# Side chains at the interface of a minibinder and a fibrinogen-like domain

The binder covered a target surface made of a strand near the C-terminus, the loops beside it and the largely nonpolar face of a short helix. The target was a fibrinogen C-terminal domain-containing protein from the ananassae subgroup, and the binder was an 83-residue miniprotein. All structures and outcomes described here were predicted by a structural model, and none was verified by measurement.

Target sequence: MDGSVDFDRNWTQYRDGFGNLRGEFFLGLEKVHLITQSRHHELLIRLGKVNGSTDFVQYDNFRIGSEKDSYPLESVGNPTGGAGDSLIEHHLNIKFSTIDRDNDVACRNCASYMGGGWWFNNCGYSNLNGRFYKDGKTEDENGIIWGSWHEYDWSVSLTFVEMMIRPKPF

Starting binder: MEEDYIIIHGRQPKFNLSPKEFMNRFGSQYAKNIQDIKTLLLYLYLLFDKEEVKEYIDYFEEKLKKFKKENKEEFEKFLKEFQ

Modelled complex:
Amino acid sequence: MDGSVDFDRNWTQYRDGFGNLRGEFFLGLEKVHLITQSRHHELLIRLGKVNGSTDFVQYDNFRIGSEKDSYPLESVGNPTGGAGDSLIEHHLNIKFSTIDRDNDVACRNCASYMGGGWWFNNCGYSNLNGRFYKDGKTEDENGIIWGSWHEYDWSVSLTFVEMMIRPKPF
Amino acid sequence: MEEDYIIIHGRQPKFNLSPKEFMNRFGSQYAKNIQDIKTLLLYLYLLFDKEEVKEYIDYFEEKLKKFKKENKEEFEKFLKEFQ
Repeated sequence: MDGSVDFDRNWTQYRDGFGNLRGEFFLGLEKVHLITQSRHHELLIRLGKVNGSTDFVQYDNFRIGSEKDSYPLESVGNPTGGAGDSLIEHHLNIKFSTIDRDNDVACRNCASYMGGGWWFNNCGYSNLNGRFYKDGKTEDENGIIWGSWHEYDWSVSLTFVEMMIRPKPF
Repeated sequence: MEEDYIIIHGRQPKFNLSPKEFMNRFGSQYAKNIQDIKTLLLYLYLLFDKEEVKEYIDYFEEKLKKFKKENKEEFEKFLKEFQ
């Protein structure tokens, strides 16, 4: 069977991590918090469309807060790269939300509509934990999205994502 | 290319690093000072099964103890600069 991991997960699963280290996965908010709190980190996001096109965005100061504050996206720094920024305007300083913990600013549960956990505002311009669509399209606007890279076309769903971090040199 | 990135989230990603591959990429770069050793230990504790990396952890924890003992004055100055 296709070993796609289901990203429509609850708070505890996003906190602790889930998936398969040899495939699709989410490391866990607590681990990411501990790592990015220990030392400044850069964030590199690589993305791919169904047609094979790829691009990236790099953020030079990535940090998320603690579970006490609902793992807010505290900093991303300055973006570079052709995929453009889809975090700063709507997701910076926003608490993480999951289907069972609605911390967004919308009247409805964004995580439920968007199919995964993310730093949802109302709801926002990105969601890399959205539903995977093998043909790269969705009629429900709940795909894997990075708005700045696909002209804010919400019928697009990306087919490749790598979110990566490294310590800043210092 | 062989940068010191770790993957924290992937949709159809490349294969994640084994402990040996991780140490090949990060070990020599993160063994030169106290802060880098702490970063390496944190990665080892959080990214892998503890039994899988126990010998690496033990080695670098012992190295950190020696660093602290031999560099106590410099270590204490470093901490004050970040308070």

The binder's strand, Ile6 to Arg11, made backbone hydrogen bonds with target Val161, Met163 and Ile165, and also with target Phe25 and Leu27. Its second helix lay against the target's helix around Ile35. Each variant was made from the best design so far, called the incumbent.

## The central strand and its flanks

The first change was glutamine 12 to valine. Just past the binder's strand, Gln12 had rested against target Phe132 and hydrogen-bonded through its backbone to target Glu24. Following this change, the binder was predicted to bind less tightly. It could not be placed reliably on the target, perhaps because a nonpolar side chain suited this loop poorly.

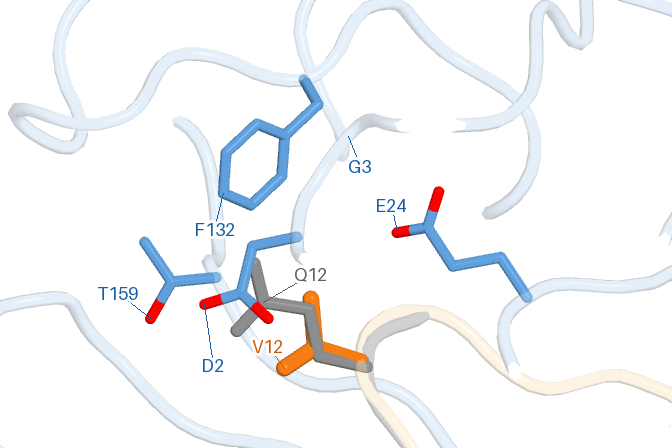
Glutamine 12 to valine, with the old side chain in gray, the new one in orange, and target residues including Glu24, Phe132 and Thr159 in blue. Dashes in these pictures mark polar contacts in a single prediction; the text counts only contacts that most of the models share.

Isoleucine 7 to alanine came with leucine 42 to tyrosine. Binder Ile7 had touched target Phe25, Glu162 and Met164, and Leu42 had touched target Ile35. In the model, the pair rendered the binder less sticky toward the target. No dependable arrangement emerged. Alanine probably gave up useful nonpolar surface, although the tyrosine may also have contributed.

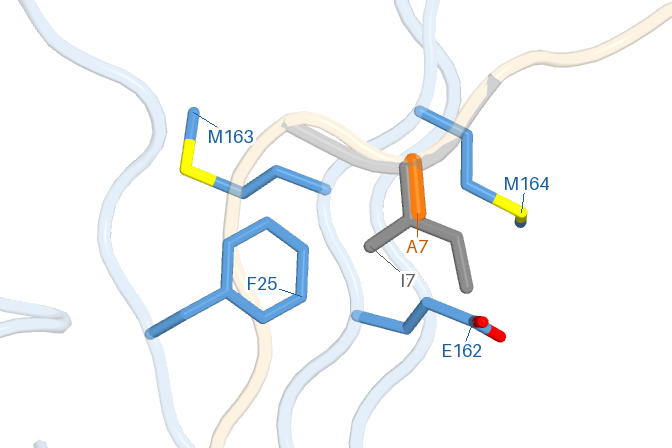
Isoleucine 7 to alanine, beside target Phe25, Glu162, Met163 and Met164.

Another variant combined tyrosine 5 to phenylalanine with tyrosine 43 to leucine. Binder Tyr5 had nestled among target Leu44, Met164, Ile165 and Arg166, hydrogen-bonding to Gln58 and Arg166. Binder Tyr43 had touched target Ile35 and Pro167 and hydrogen-bonded to His41. With both changes, the binder was expected to bind less tightly. Its position became uncertain. Each change removed a hydroxyl, so lost hydrogen bonding at either site was a plausible cause.

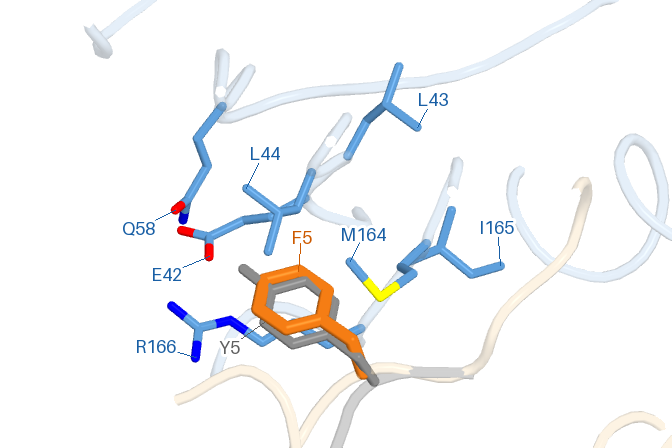
Tyrosine 5 to phenylalanine, among target Leu44, Gln58, Met164 and Arg166.

Lysine 14 to tryptophan was paired with leucine 42 to isoleucine. The backbone of binder Lys14 had hydrogen-bonded to target Glu162, while Leu42 had met target Ile35. Compared with the incumbent, the pair was predicted to roughly preserve affinity, and it was not adopted. The tryptophan lay against target Phe25, and the isoleucine only grazed target Ile35 and Ser38. Binder Gln12 lost its hold on target Glu24 and Phe132, so gains and losses may have cancelled.

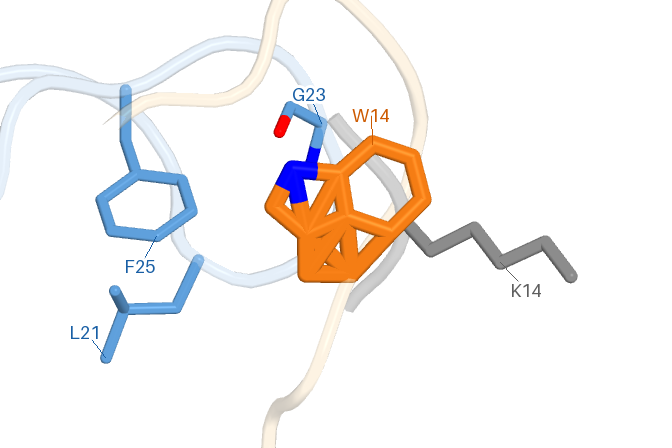
Lysine 14 to tryptophan near target Leu21, Gly23 and Phe25, with the old binder laid onto the new pose.

Arginine 11 to tyrosine came with leucine 42 to phenylalanine, the latter again beside target Ile35. Binder Arg11 had touched target Phe7, Ile144 and Val161, formed a salt bridge with Glu24, and hydrogen-bonded to the backbones of Leu128, Gly130 and Val161. This variant was one to drop, with weaker predicted binding. The model settled on no clear complex. Tyrosine could hardly reproduce arginine's spread of hydrogen-bond donors, though its effect was not isolated.

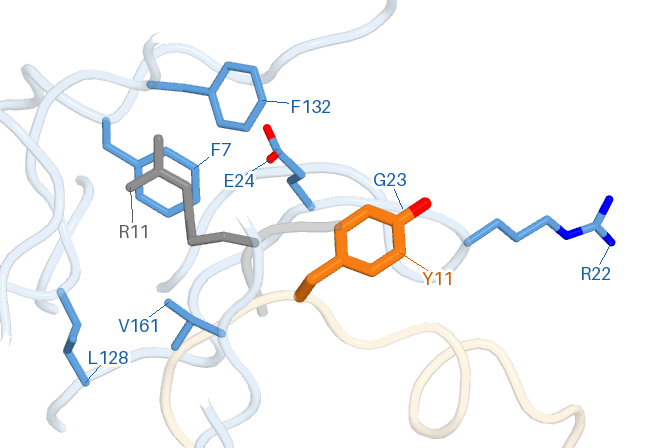
Arginine 11 to tyrosine near target Phe7, Glu24, Leu128 and Val161, with the variant laid onto the earlier pose.

## The strand and the loops at its ends

Proline 13 to tryptophan replaced a binder residue that had sat against target Gly23, Glu24 and Glu162. Introducing it lowered the computed affinity. No trustworthy contacts could be assigned. Proline restricts backbone rotation, and the loop may have needed that constraint to fit the target.

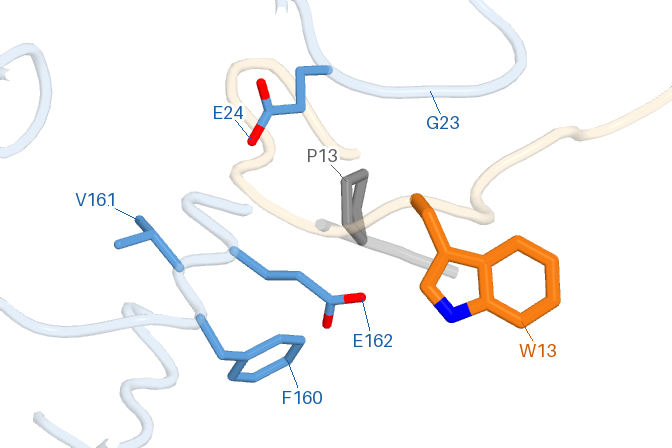
Proline 13 to tryptophan near target Gly23, Glu24 and Glu162, with the variant laid onto the earlier pose.

Near the binder's N-terminus, glutamate 3 to alanine accompanied aspartate 4 to serine. Glu3 had made no lasting contact, whereas Asp4 had leaned on target Arg166. Following these changes, the binder was predicted to bind about as tightly as the incumbent, which stayed in place. Both new residues merely brushed target Arg166 and its neighbors, suggesting that the two acids had contributed little.

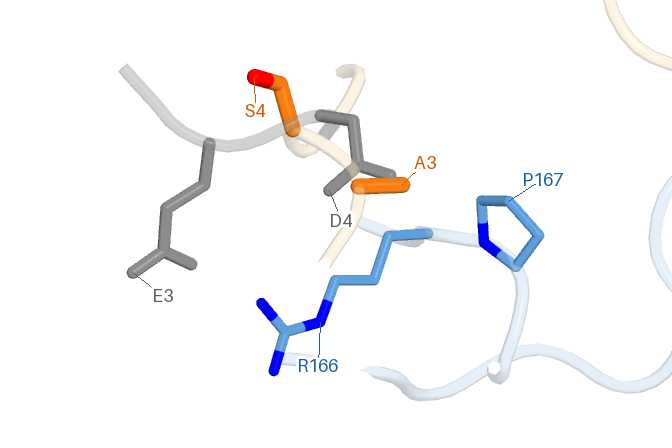
Glutamate 3 to alanine and aspartate 4 to serine, beside target Arg166 and Pro167.

Isoleucine 7 to leucine shifted the branch point of the binder side chain facing target Phe25, Glu162 and Met164. In the model, this rendered the binder stickier, and the variant became the incumbent. Leucine kept the same partners. Elsewhere, binder Asn16 gained a hydrogen bond to the backbone of target Arg22, and binder His9 lost one to that of target Phe25. Leucine's shape may have fitted better, but the contacts alone did not explain the gain.

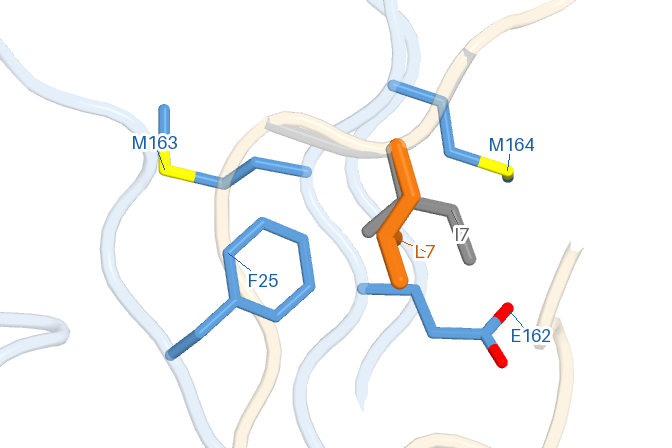
Isoleucine 7 to leucine, beside target Phe25, Glu162, Met163 and Met164.

Tyrosine 5 to histidine was tried with glutamine 12 to serine. Binder Tyr5 had hydrogen-bonded to target Gln58 and Arg166. In this incumbent, Gln12 had bonded to target Glu24 through both side chain and backbone, and touched Phe132 and Thr159. With these changes, the binder was expected to bind less tightly. Histidine kept the tyrosine's packing but neither hydrogen bond, and serine switched to target Phe160 and Glu162. Either shorter side chain may have lacked the reach for its former polar partners.

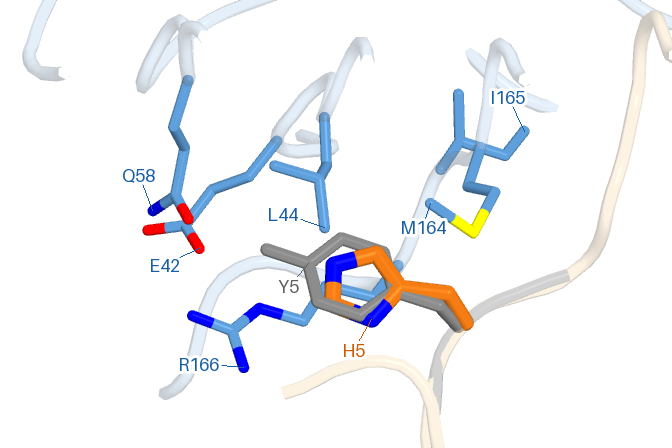
Tyrosine 5 to histidine, among target Glu42, Leu44, Gln58 and Arg166.

Proline 13 to aspartate put a charge where the binder's ring had met target Gly23, Glu24 and Glu162. Compared with the incumbent, this was predicted to reduce affinity. The aspartate contacted target Met1 instead, and binder Gln12 lost its side-chain bond to target Glu24 and its contact with Phe132. As with tryptophan, losing proline may have loosened the loop, and repulsion from the two target glutamates could have added to the cost.

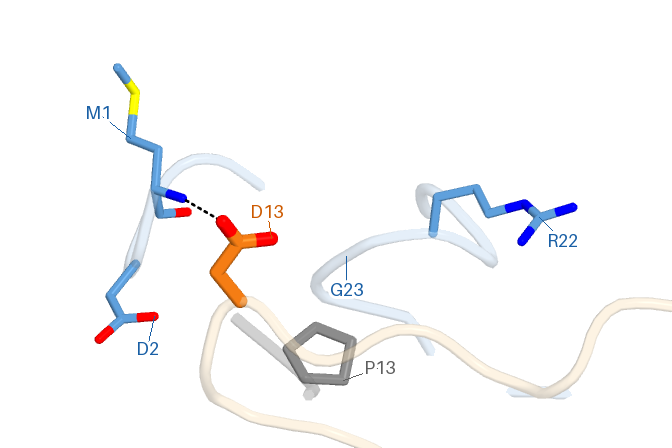
Proline 13 to aspartate near target Met1, Asp2, Arg22 and Gly23, with the old binder laid onto the new pose.

## The target's helix and the surface around its strand

Aspartate 4 to glycine was combined with leucine 42 to phenylalanine. In the incumbent, binder Asp4 had formed a salt bridge with target Arg166, and Leu42 had touched only target Ile35. This variant was a keeper, predicted to bind better, and both changes were carried forward. The phenylalanine spread across target Leu34, Ile35 and Ser38, while the glycine made only glancing contacts. The backbone of binder Glu3 gained a hydrogen bond to target Arg166, and binder Tyr5 gained one to target Glu42. Broader coverage of the helix, a more pliable N-terminal loop, or both could have helped.

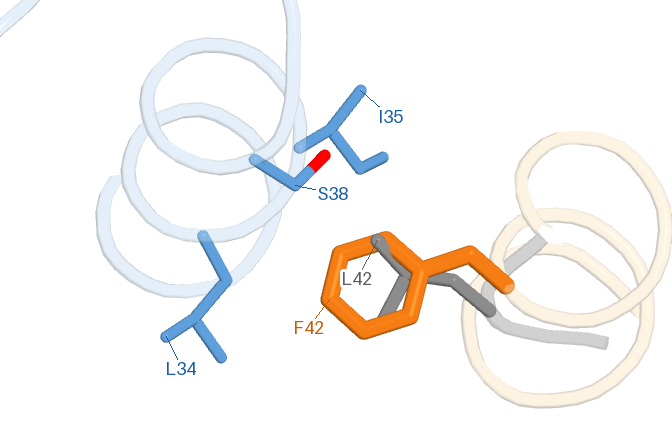
Leucine 42 to phenylalanine, beside target Leu34, Ile35 and Ser38.

Glutamine 12 to leucine replaced the binder residue that had hydrogen-bonded to target Glu24 and lain against Phe132. Introducing it sharply lowered the predicted affinity. The binder no longer had a well-defined seat. Leucine is close to glutamine in size but has no amide, which pointed to a need for polar chemistry here.

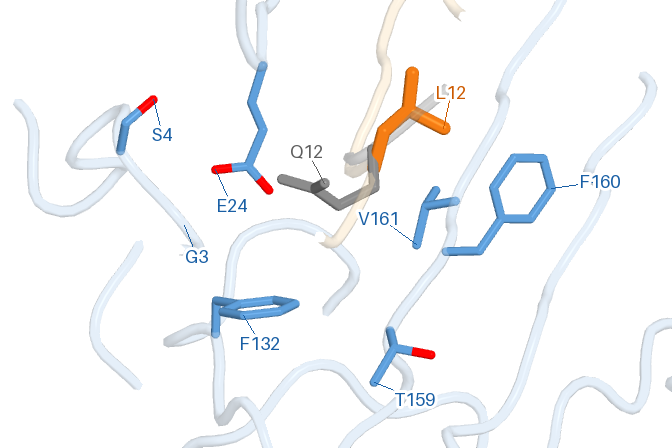
Glutamine 12 to leucine, near target Glu24, Phe132, Thr159 and Phe160.

Leucine 7 to phenylalanine enlarged the binder side chain lying against target Phe25, Glu162 and Met164. Following this change, the binder was predicted to bind far less tightly. The ring kept those partners. Binder Phe15 lost a backbone hydrogen bond to target Glu162, but binder His9 and Arg11 gained polar contacts, so the contacts did not account for so large a fall. A rigid ring may have been too bulky for the site.

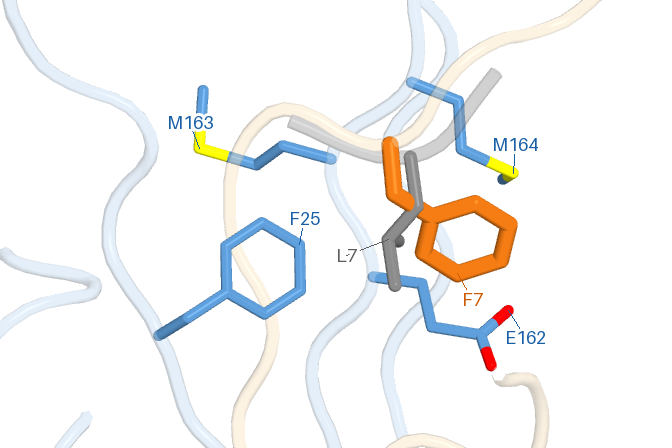
Leucine 7 to phenylalanine, beside target Phe25, Glu162, Met163 and Met164.

Arginine 11 to methionine was tested alone. Binder Arg11 had still lain against target Phe7, Ile144 and Val161, its side chain hydrogen-bonding to the backbones of Leu128 and Gly130. In the model, the change rendered the binder far less sticky. No reliable bound structure was found. Methionine is long and flexible but lacks arginine's charged, hydrogen-bonding tip, which was probably the important feature.

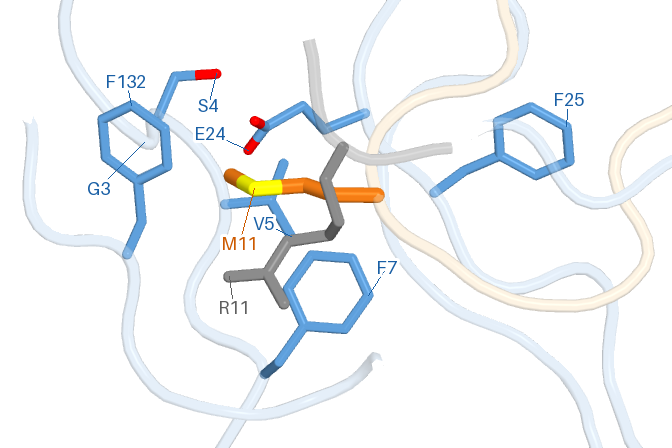
Arginine 11 to methionine near target Phe7, Glu24 and Phe132, with the variant laid onto the earlier pose.

## The nonpolar surface from target Leu27 to Pro167

Proline 19 to lysine came with tyrosine 43 to tryptophan. Binder Pro19 had skimmed target Arg22, and Tyr43 had touched target Ile35 and hydrogen-bonded to His41. With this pair, the binder was expected to bind less tightly. Lysine found no stable partner. Tryptophan touched target Ile35 and Ile165 without bonding to His41, and binder Phe42 lost contact with target Ser38. The missing hydroxyl may have mattered, as may the removal of proline from the binder's first helix.

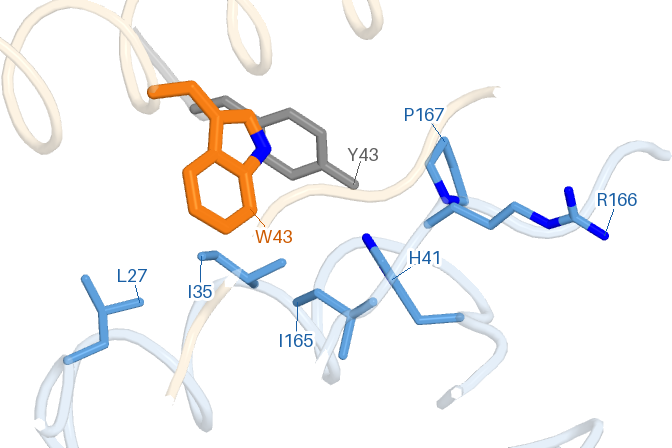
Tyrosine 43 to tryptophan, among target Ile35, His41, Ile165 and Pro167.

Isoleucine 8 to methionine was paired with glutamine 12 to tyrosine. Binder Ile8 had tucked against target Leu27, Val32, Met163 and Ile165, with backbone hydrogen bonds to Leu27 and Met163. Binder Gln12 had engaged target Glu24 and Phe132. This variant was dropped, with far worse predicted binding. Its placement was too uncertain to interpret. Because other replacements of Gln12 had also fared poorly, methionine could not be singled out.

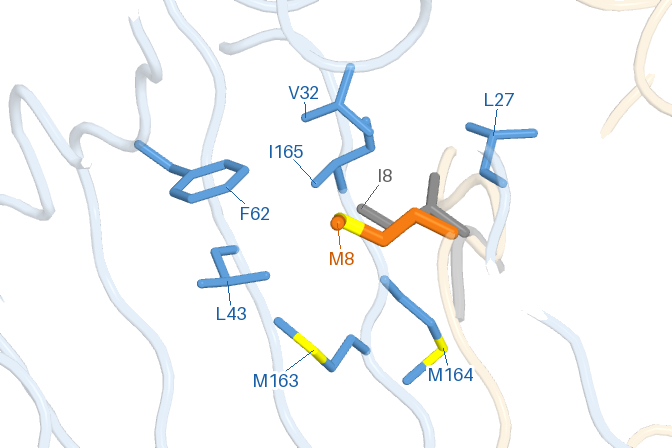
Isoleucine 8 to methionine, among target Leu27, Val32, Met163 and Ile165.

Leucine 47 to phenylalanine altered a residue of the binder's second helix that had touched target Leu27. Introducing the ring greatly lowered the computed affinity. The model could not position the binder with confidence. Both side chains are nonpolar, so size or shape was the likelier problem, even though the same swap had been accommodated at binder position 42.

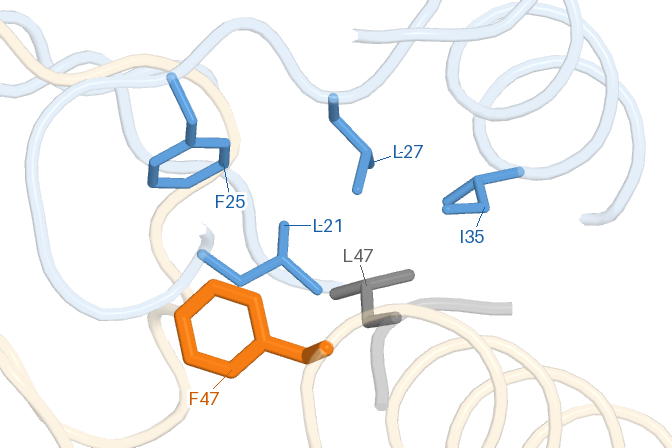
Leucine 47 to phenylalanine, near target Leu21, Phe25, Leu27 and Ile35.

Phenylalanine 26 to methionine was combined with tyrosine 30 to methionine. Phe26, in the binder's first helix, had made no consistent target contact, while Tyr30, in the following loop, had lain against target Pro167 and Phe170. Following these changes, the binder was predicted to bind more tightly, and both were kept. Binder Met26 reached target Pro167, and Met30 retained both of the tyrosine's partners. Flexible side chains may have fitted this patch better, though neither change was tested alone.

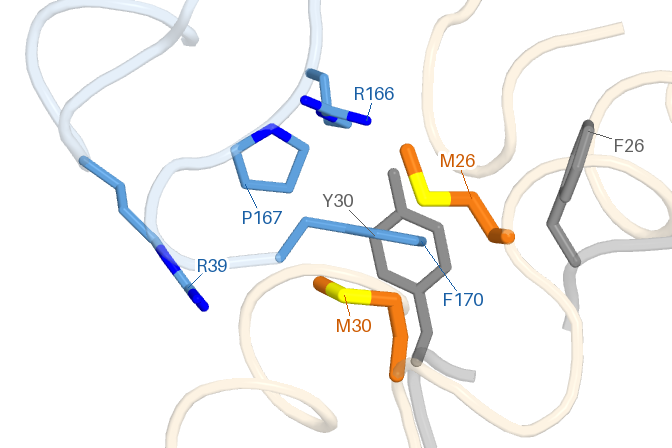
Phenylalanine 26 to methionine and tyrosine 30 to methionine, near target Arg39, Arg166, Pro167 and Phe170.

## The interface as a whole

The best design carried aspartate 4 to glycine, isoleucine 7 to leucine, phenylalanine 26 to methionine, tyrosine 30 to methionine and leucine 42 to phenylalanine. It was predicted to bind far better than the starting binder, and its interface was modelled with confidence.

Final binder: MEEGYILIHGRQPKFNLSPKEFMNRMGSQMAKNIQDIKTLLFYLYLLFDKEEVKEYIDYFEEKLKKFKKENKEEFEKFLKEFQ

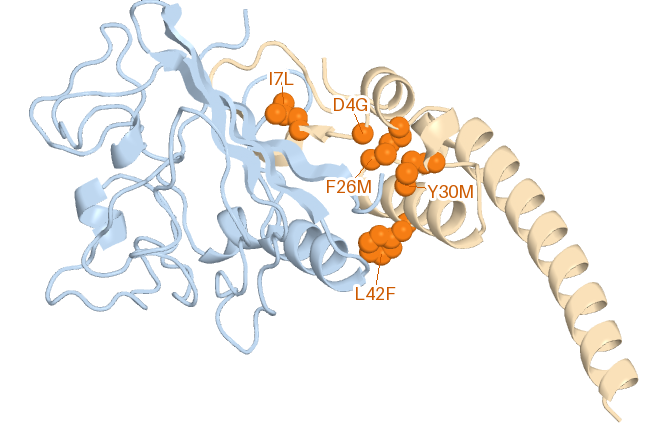
The whole final complex, with the target in pale blue, the binder in pale orange, and side chains that differ from the start as orange spheres.

The predictions favored a binder strand held by backbone hydrogen bonds between the target's strand and its Phe25 loop. On the binder, they favored a medium aliphatic side chain at position 7, with leucine the best tried, and arginine at 11 to reach the target's backbone. Binder Ile8 remained against its nonpolar patch. Beyond the strand, they favored glutamine at 12 for target Glu24 and a rigid proline at 13.

Around this core, the preferred designs kept binder Tyr5 and Tyr43, which combined packing with hydrogen bonds, and used Phe42 across the target's helix, Met26 and Met30 against target Pro167, and glycine at binder position 4. The evidence for these came from paired changes. The predictions argued most clearly against phenylalanine at binder positions 7 and 47, nonpolar replacements at 11 and 12, and the loss of proline at 13.